Mutating a minibinder against a Planctomycetota RNA polymerase sigma subunit

The target is an RNA polymerase sigma subunit from Planctomycetota. Its site is mostly helical, combining a hydrophobic patch, a helix end with exposed backbone, and several arginine-rich surfaces.

Target sequence: MADELIVRLVLRAQAGDRAAFNELAVEFRPMVMGTIQRRIRNTSEAEEVSQDVFLRAFRKLFQLQQPETFPSWLQQIADRLALNRIQRQPRERMIDGDCLESVDQPTEQPLTQLLREEEAEQLHECLKLLPELDRSTLWAFYFEGCSLLEMAEQFDRPVGTIKRRLHTARGRLRDVINGLQPA

The starting binder, 65 residues in three helices: MSPESFVMPMMDAMLRGLSRRGESSEEIDRKARARFLYLVASLGIDDESADRLWRRLERRLRERR

Folding the sequences together gives this model.
Amino acid sequence: MADELIVRLVLRAQAGDRAAFNELAVEFRPMVMGTIQRRIRNTSEAEEVSQDVFLRAFRKLFQLQQPETFPSWLQQIADRLALNRIQRQPRERMIDGDCLESVDQPTEQPLTQLLREEEAEQLHECLKLLPELDRSTLWAFYFEGCSLLEMAEQFDRPVGTIKRRLHTARGRLRDVINGLQPA
Amino acid sequence: MSPESFVMPMMDAMLRGLSRRGESSEEIDRKARARFLYLVASLGIDDESADRLWRRLERRLRERR
């Protein structure tokens, strides 16, 4: 197995290719199970933790800045979740309070529409506070729906640079949002 | 005002942008989910809040079919 294949699969999964992530999951499931079973000997319980490991890995994959470190990064998640399972109470408190059924269909009441419009206006105000490069980077990705490859061409920069700019711009957006809170 | 209140407005805008580009429903679904995860992690949104927002995103995606 070439590290190059792992890197390519991680990059594809980071771009939203679910099949690429499934290939990573199949390849690394034995390592994840081995890590979990150092703490949890019950196979059925370890399998439940393993499913949670891959779900969380999928949700956090874009945080991985160096794709070649995916195996050790995944192992850290597995170890943390296995430890949490040992320490956690058996009864999961909020399984699905009233979240099992969302009876709220998109009935556009005036108040609901107004709140949505206010949130959109606040977002645009925060974007105006960003440096132009950060704002244009977020705009291309989130508002225009451009791919990383299209952005690389549009901004005349390698894809890796575009990923770094997106990461930085999102962090600065968070800072702008937090800076608007009262002291 | 909290970082999580900006997630759905950005996702709604992104869904409109992807739709304008003519991508299939499956491609829109895949890209929207990946970009949602980038956004919530970068904004520092905790797992519980991200799960609630994820369910809202799933409703948006289902309604667009």

Nothing here is measured experimentally; all structures and binding effects are computed predictions. Each mutant is built on, and compared with, the best design so far, called the incumbent.

1. P9L is predicted to be tolerated, with no real change. Binder Pro9, in helix 1, rests against target Glu119, and leucine does the same. The pose shifts and nearby contacts are traded: target Leu173, for example, now meets binder Phe6 instead of Met10. Leucine usually suits a helix better than proline, but here it finds no new partner, and the starting design remains the incumbent.

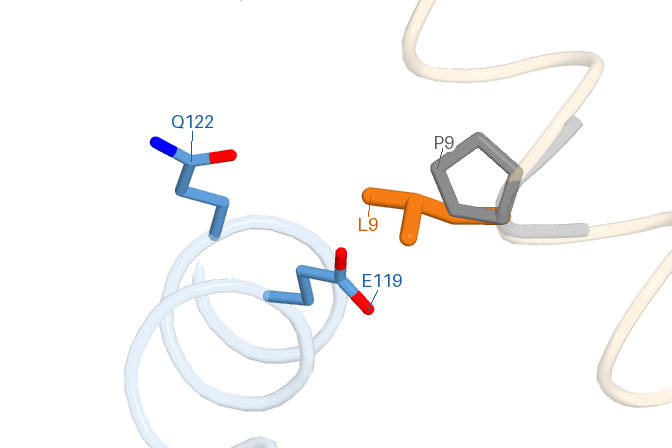
P9L near target Glu119 and Gln122, with the old binder laid onto the new pose, the old side chain gray, the new one orange and target residues blue. Here and below, any dashes link polar atoms that lie close in one sampled model; the text follows the consensus of the predictions, so the two can differ.

2. R21K/E58I/E63A gives a predicted loss and is dropped. In the incumbent, Arg21 of helix 1 lies against target Gly145 and forms a salt bridge with target Glu150, while binder Glu58 and Glu63 in helix 3 have no lasting partners on the target. The mutant cannot be placed reliably, so its contacts are unknown. Losing Arg21 is the natural suspect, although this mutant alone cannot establish that.

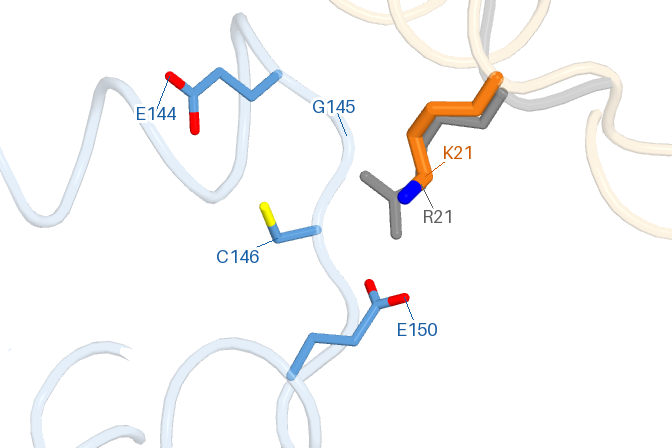
R21K, with the mutant laid onto the earlier pose, beside target Glu144, Gly145, Cys146 and Glu150.

3. R30E is predicted to be advantageous and becomes the incumbent. Binder Arg30, in helix 2, touches target Gly16, whereas the glutamate makes no persistent contact, so direct contacts do not explain the gain. Charge might: binder Arg33, a turn away, sits close to target Arg18, and replacing a positive side chain with a negative one could ease repulsion in that neighborhood.

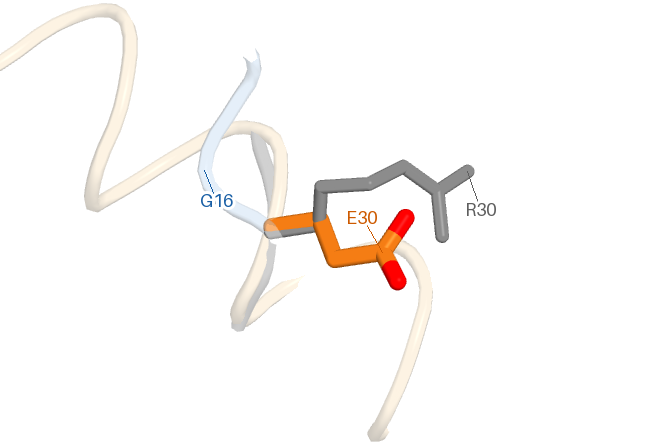
R30E near target Gly16, with the old binder laid onto the new pose.

4. R21K, now on its own, is predicted to be damaging. Again no dependable pose emerges, and binder Arg21 stays. Lysine keeps the positive charge, so charge alone seems insufficient. Arginine's longer reach and flat, hydrogen-bonding guanidinium group probably let it cover target Gly145 while pairing with target Glu150.

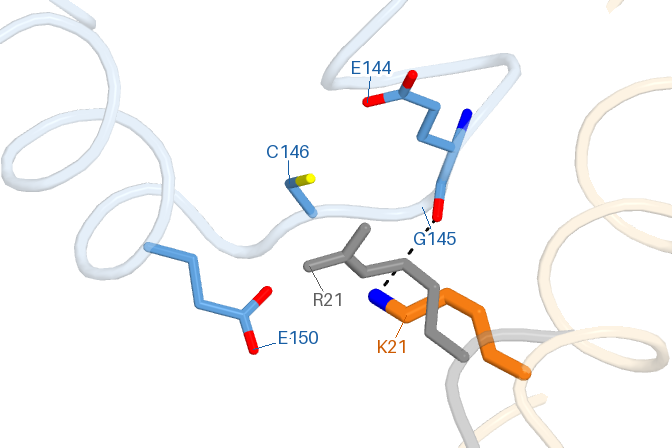
R21K with target Glu144, Gly145, Cys146 and Glu150.

5. F6M/L18I/R52L comes out as a predicted loss and is not kept. Binder Phe6, in helix 1, nestles among target Gln122, Leu123, Cys126 and Ile177; methionine retains all but Cys126. Further along that helix, Ile18 meets target Gly145 just as Leu18 does. In helix 3, R52L removes a contact with target Leu100. New contacts from binder Met1 and Leu39 evidently do not compensate, and the cost cannot be assigned to any one mutation.

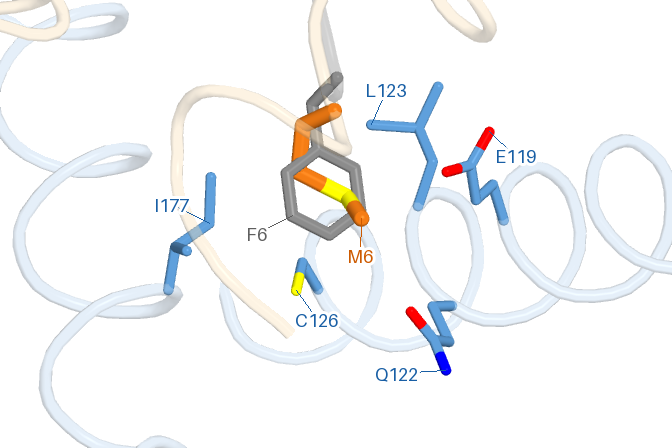
F6M among target Glu119, Gln122, Leu123, Cys126 and Ile177.

6. D51Q/R52M/R56H is predicted to be damaging, so the incumbent stands. All three mutations remove charges from helix 3. Binder Asp51 forms salt bridges with target Arg56 and Arg59, but neutral glutamine only grazes target Asp52 and Leu55. The binder's own Arg56 loses its salt bridge to target Asp104 on becoming histidine, and binder Met52 does not keep the contact with target Leu100. Lost charge pairing is a plausible cause, though the individual shares are unknown.

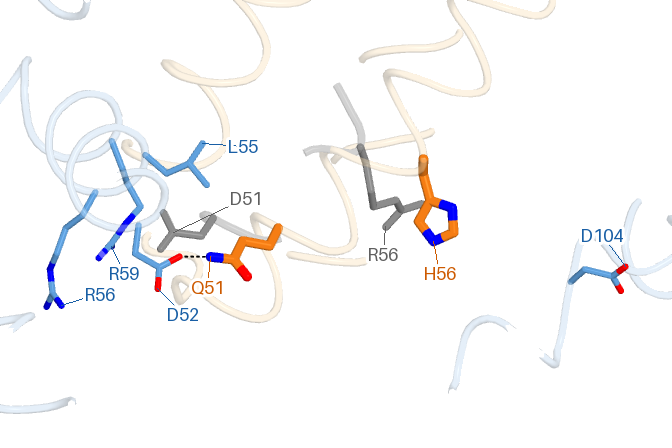
D51Q and R56H with target Asp52, Leu55, Arg56, Arg59 and Asp104.

7. F6A brings a large predicted gain and is carried forward. Where the binder's phenyl ring presses against target Gln122, Leu123, Cys126 and Ile177, alanine merely brushes Leu123 and Ile177. Meanwhile, binder Met1 reaches target Leu123, binder Leu39 meets target Arg170, and binder Ser42 loses a backbone hydrogen bond to target Arg174. These contacts do not readily explain so large a gain. One inference is that a bulky side chain here keeps helix 1 from settling, which would also fit the mutant carrying the still sizable methionine.

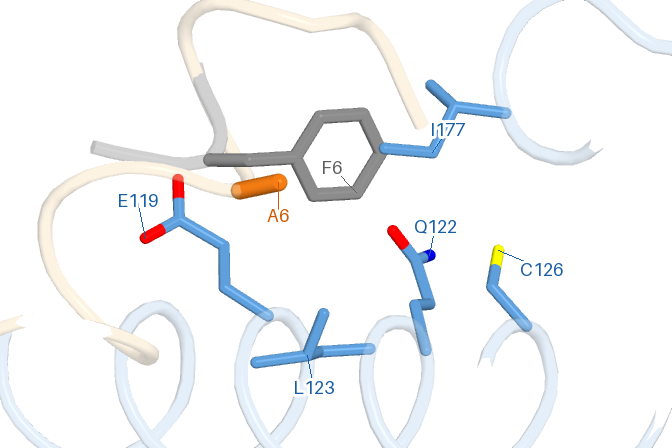
F6A among target Glu119, Gln122, Leu123, Cys126 and Ile177.

8. E23Y is predicted to be neutral and is not adopted. Binder Glu23, in the loop after helix 1, has no stable contact with the target. Tyrosine skims target Gly145, Ser147 and Glu150, and elsewhere binder Pro3 picks up target Asn178. The ring probably buries too little surface to matter.

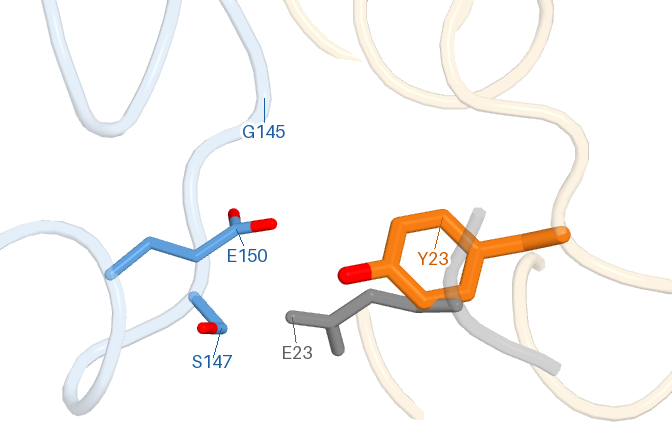
E23Y beside target Gly145, Ser147 and Glu150.

9. M14N/S25D/S42E yields a predicted gain, and all three mutations enter the incumbent. In helix 1, binder Asn14 keeps methionine's packing and backbone-to-backbone hydrogen bond with target Tyr142, while its amide adds hydrogen bonds to the backbone of target Phe141 and Tyr142. In helix 2, binder Ser42's hydrogen bond to target Arg170 becomes a salt bridge from Glu42, which also hydrogen-bonds to target His167 and restores the backbone bond to target Arg174. Binder position 25 has no regular partner before or after. The added polar bonds are a likely explanation, but no mutation is tested alone.

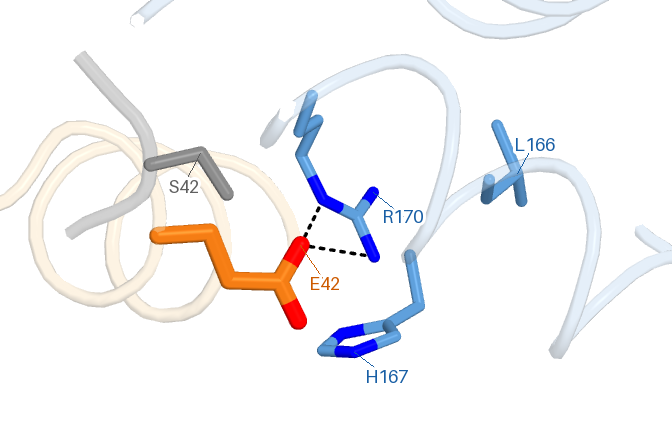
S42E with target Leu166, His167 and Arg170.

10. E23Y, repeated on the new incumbent, again produces no appreciable predicted change. The binder's loop tyrosine makes the same glancing approach to target Gly145, Ser147 and Glu150. Binder Asp51 gains contact with target Leu55, while binder Tyr38 loses target Arg170. Glu23 stays, with neither background favoring a ring at this edge.

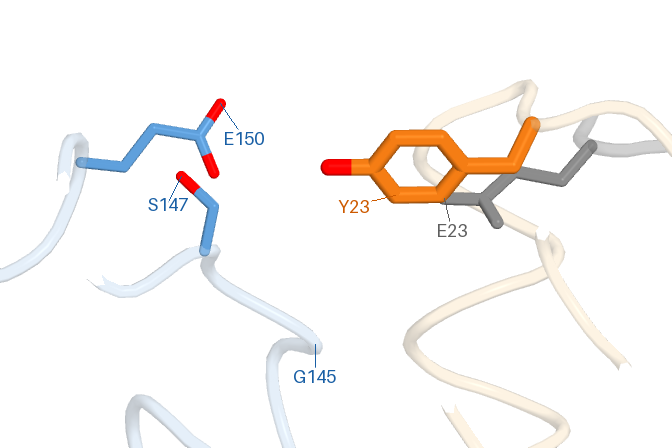
E23Y near target Gly145, Ser147 and Glu150.

11. P3T/L18N/R59K is predicted to be severely damaging and is discarded. The mutant has no trustworthy pose. In the incumbent, Pro3 and Leu18 sit toward opposite ends of helix 1, against target Ile177 and Gly145 respectively, while binder Arg59 in helix 3 holds no steady contact. Making both nonpolar contact residues polar may loosen helix 1, but their effects cannot be separated.

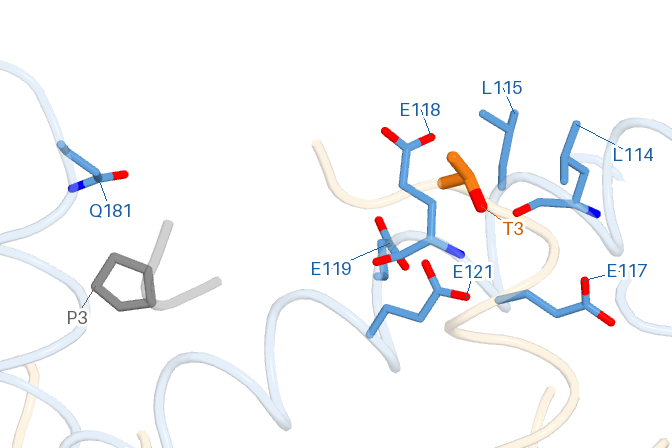
P3T, with the mutant laid onto the earlier pose, and target residues including Leu114, Leu115, Glu119 and Gln181.

12. R65Q is predicted to be tolerated, without benefit. This is the binder's last residue, and neither arginine nor glutamine engages the target consistently, which probably explains the indifference. The incumbent keeps Arg65.

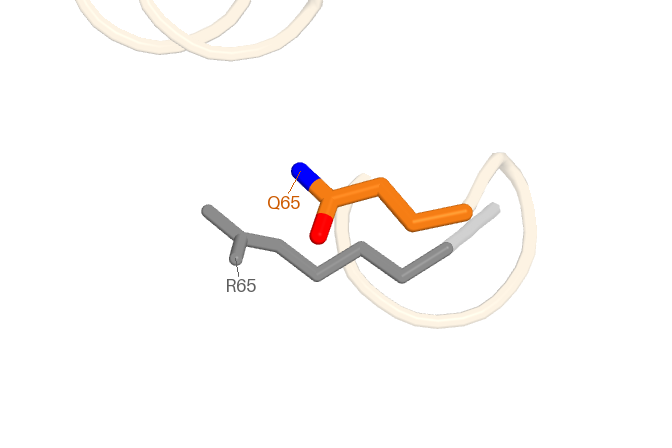
R65Q, with no target residue close enough to draw.

13. K31I leaves the prediction about level and is not retained. Binder Lys31, in helix 2, only just reaches target Ser147, and isoleucine gives up that contact. Binder Arg21 gains a hydrogen bond to the backbone of target Gly145, while binder Arg35 loses its hold on target Tyr142 and binder Asp47 loses a backbone bond to target Arg59. These exchanges appear to balance.

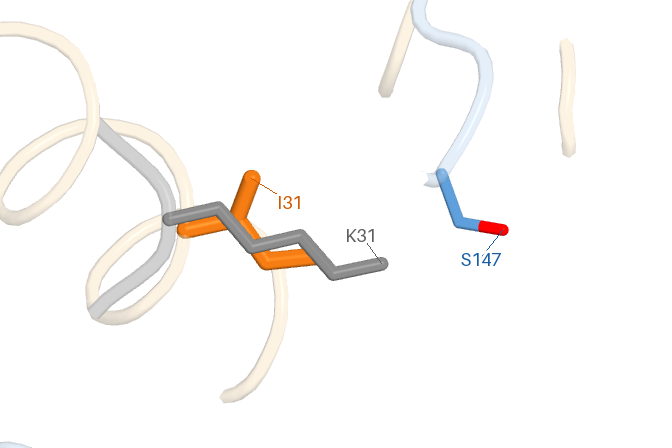
K31I beside target Ser147.

14. D29E registers as neither a predicted gain nor a loss, so binder Asp29 stays. The helix 2 side chain grows by a methylene, keeps its charge and still finds no partner. Small changes elsewhere, including binder Leu37 leaving target Phe62, have no evident net effect.

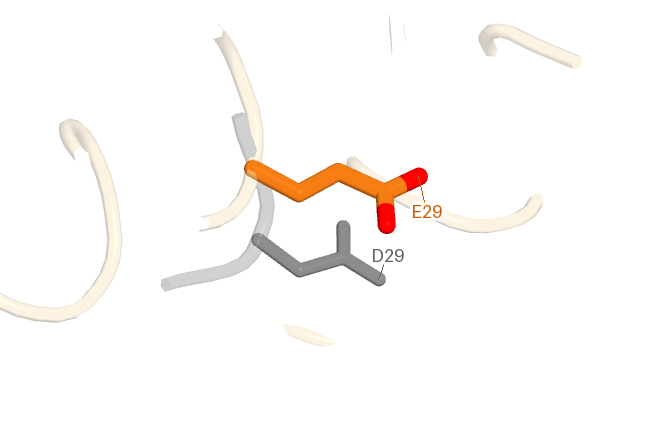
D29E, with no target residue near enough to show.

15. M10F/K31L/E42N causes a large predicted loss and is rejected. No reliable pose is found, so only the old contacts offer clues. Binder Met10, in helix 1, fits among target Leu123, Tyr142 and Phe143, where a rigid ring may be harder to accommodate. At binder position 42, asparagine is shorter than glutamate and cannot form its salt bridge with target Arg170. K31L seems the least likely culprit, given that isoleucine is tolerated there.

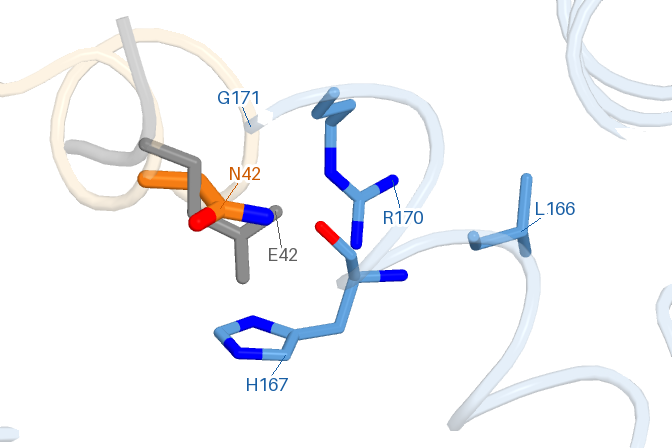
E42N, with the mutant laid onto the earlier pose, near target Leu166, His167, Arg170 and Gly171.

16. N14L/R35N/E42M is predicted to be strongly damaging, and the incumbent holds. Binder Leu14 lacks asparagine's side-chain hydrogen bonds to the backbone of target Phe141 and Tyr142. In helix 2, binder Asn35 still touches target Phe141 but loses arginine's hydrogen bonds with target Phe141, Tyr142 and Cys146. Binder Met42 lies against target His167 and Arg170 without glutamate's hydrogen bonds or salt bridge, and the pose shifts. Since each position still touches the target, the polar bonds, taken together, look more important than simply filling the space.

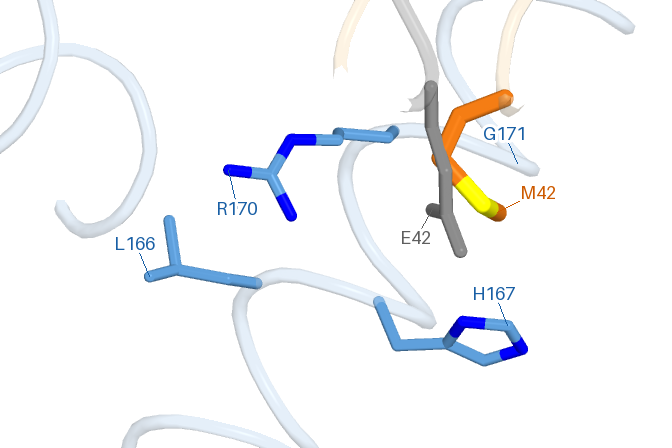
E42M with target Leu166, His167, Arg170 and Gly171.

17. E27D is predicted to make essentially no difference, and binder Glu27 remains. The mutation shortens an acidic side chain in helix 2 while preserving its charge, and neither version has a sustained contact with the target.

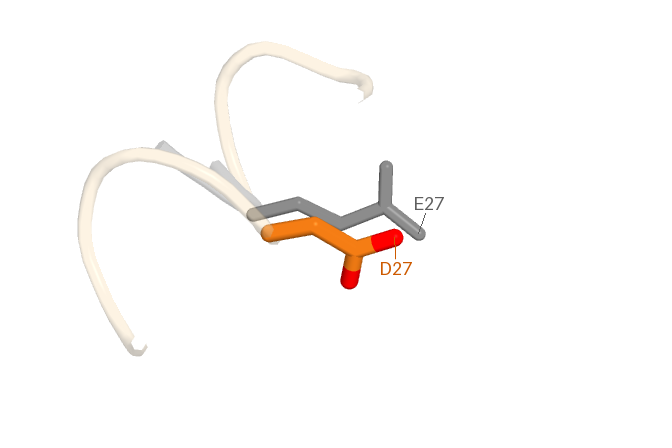
E27D, with no target residue within drawing range.

18. R59E is predicted to be tolerated but does not displace the incumbent. Binder position 59, in helix 3, makes no lasting contact with either charge. That tolerance suggests the milder R59K is not the main cause of the loss in mutant 11.

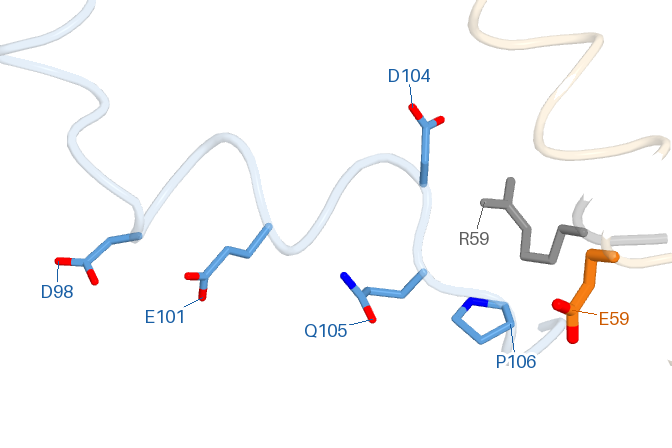
R59E with target Asp98, Glu101, Asp104, Gln105 and Pro106.

The best design overall is mutant 9, which carries F6A/M14N/S25D/R30E/S42E. It represents a large predicted gain over the start, and its interface is modelled with confidence.

Final sequence: MSPESAVMPMMDANLRGLSRRGESDEEIDEKARARFLYLVAELGIDDESADRLWRRLERRLRERR

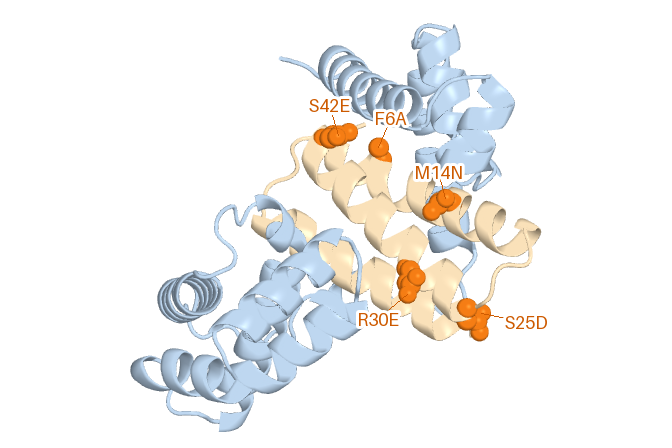
The whole final complex, with the target pale blue, the binder pale orange and side chains that differ from the start as orange spheres.

Against the hydrophobic patch formed by target Leu123, Tyr142, Phe143 and Ile177, the predictions favor a nonpolar binder face with a small residue, alanine, at position 6. Binder Pro3, Met10 and Ala13 supply packing, as does Leu18 at target Gly145. Combinations that make positions 3 and 18 polar, or put a ring at 10, fare badly.

Along target Phe141 to Cys146, the predictions favor side chains that donate hydrogen bonds to exposed backbone: binder Asn14, Arg20, Arg21 and Arg35. Arg21 also pairs with target Glu150, and lysine is a poor substitute. The basic surfaces appear to suit acids, with binder Glu42 at target His167 and Arg170, and binder Asp47 and Asp51 at the cluster of target Arg56, Arg59 and Lys60. Glutamate is also preferred over arginine at binder position 30.

Single mutations support the preferences at binder positions 6, 21 and 30; the rest are inferred from combined mutants or modelled contacts. Mutations at peripheral positions 23, 27, 29, 31, 59 and 65 offer little. Above all, the predictions favor avoiding bulk at position 6 and preserving the side chains that make salt bridges or hydrogen bonds to the target's backbone.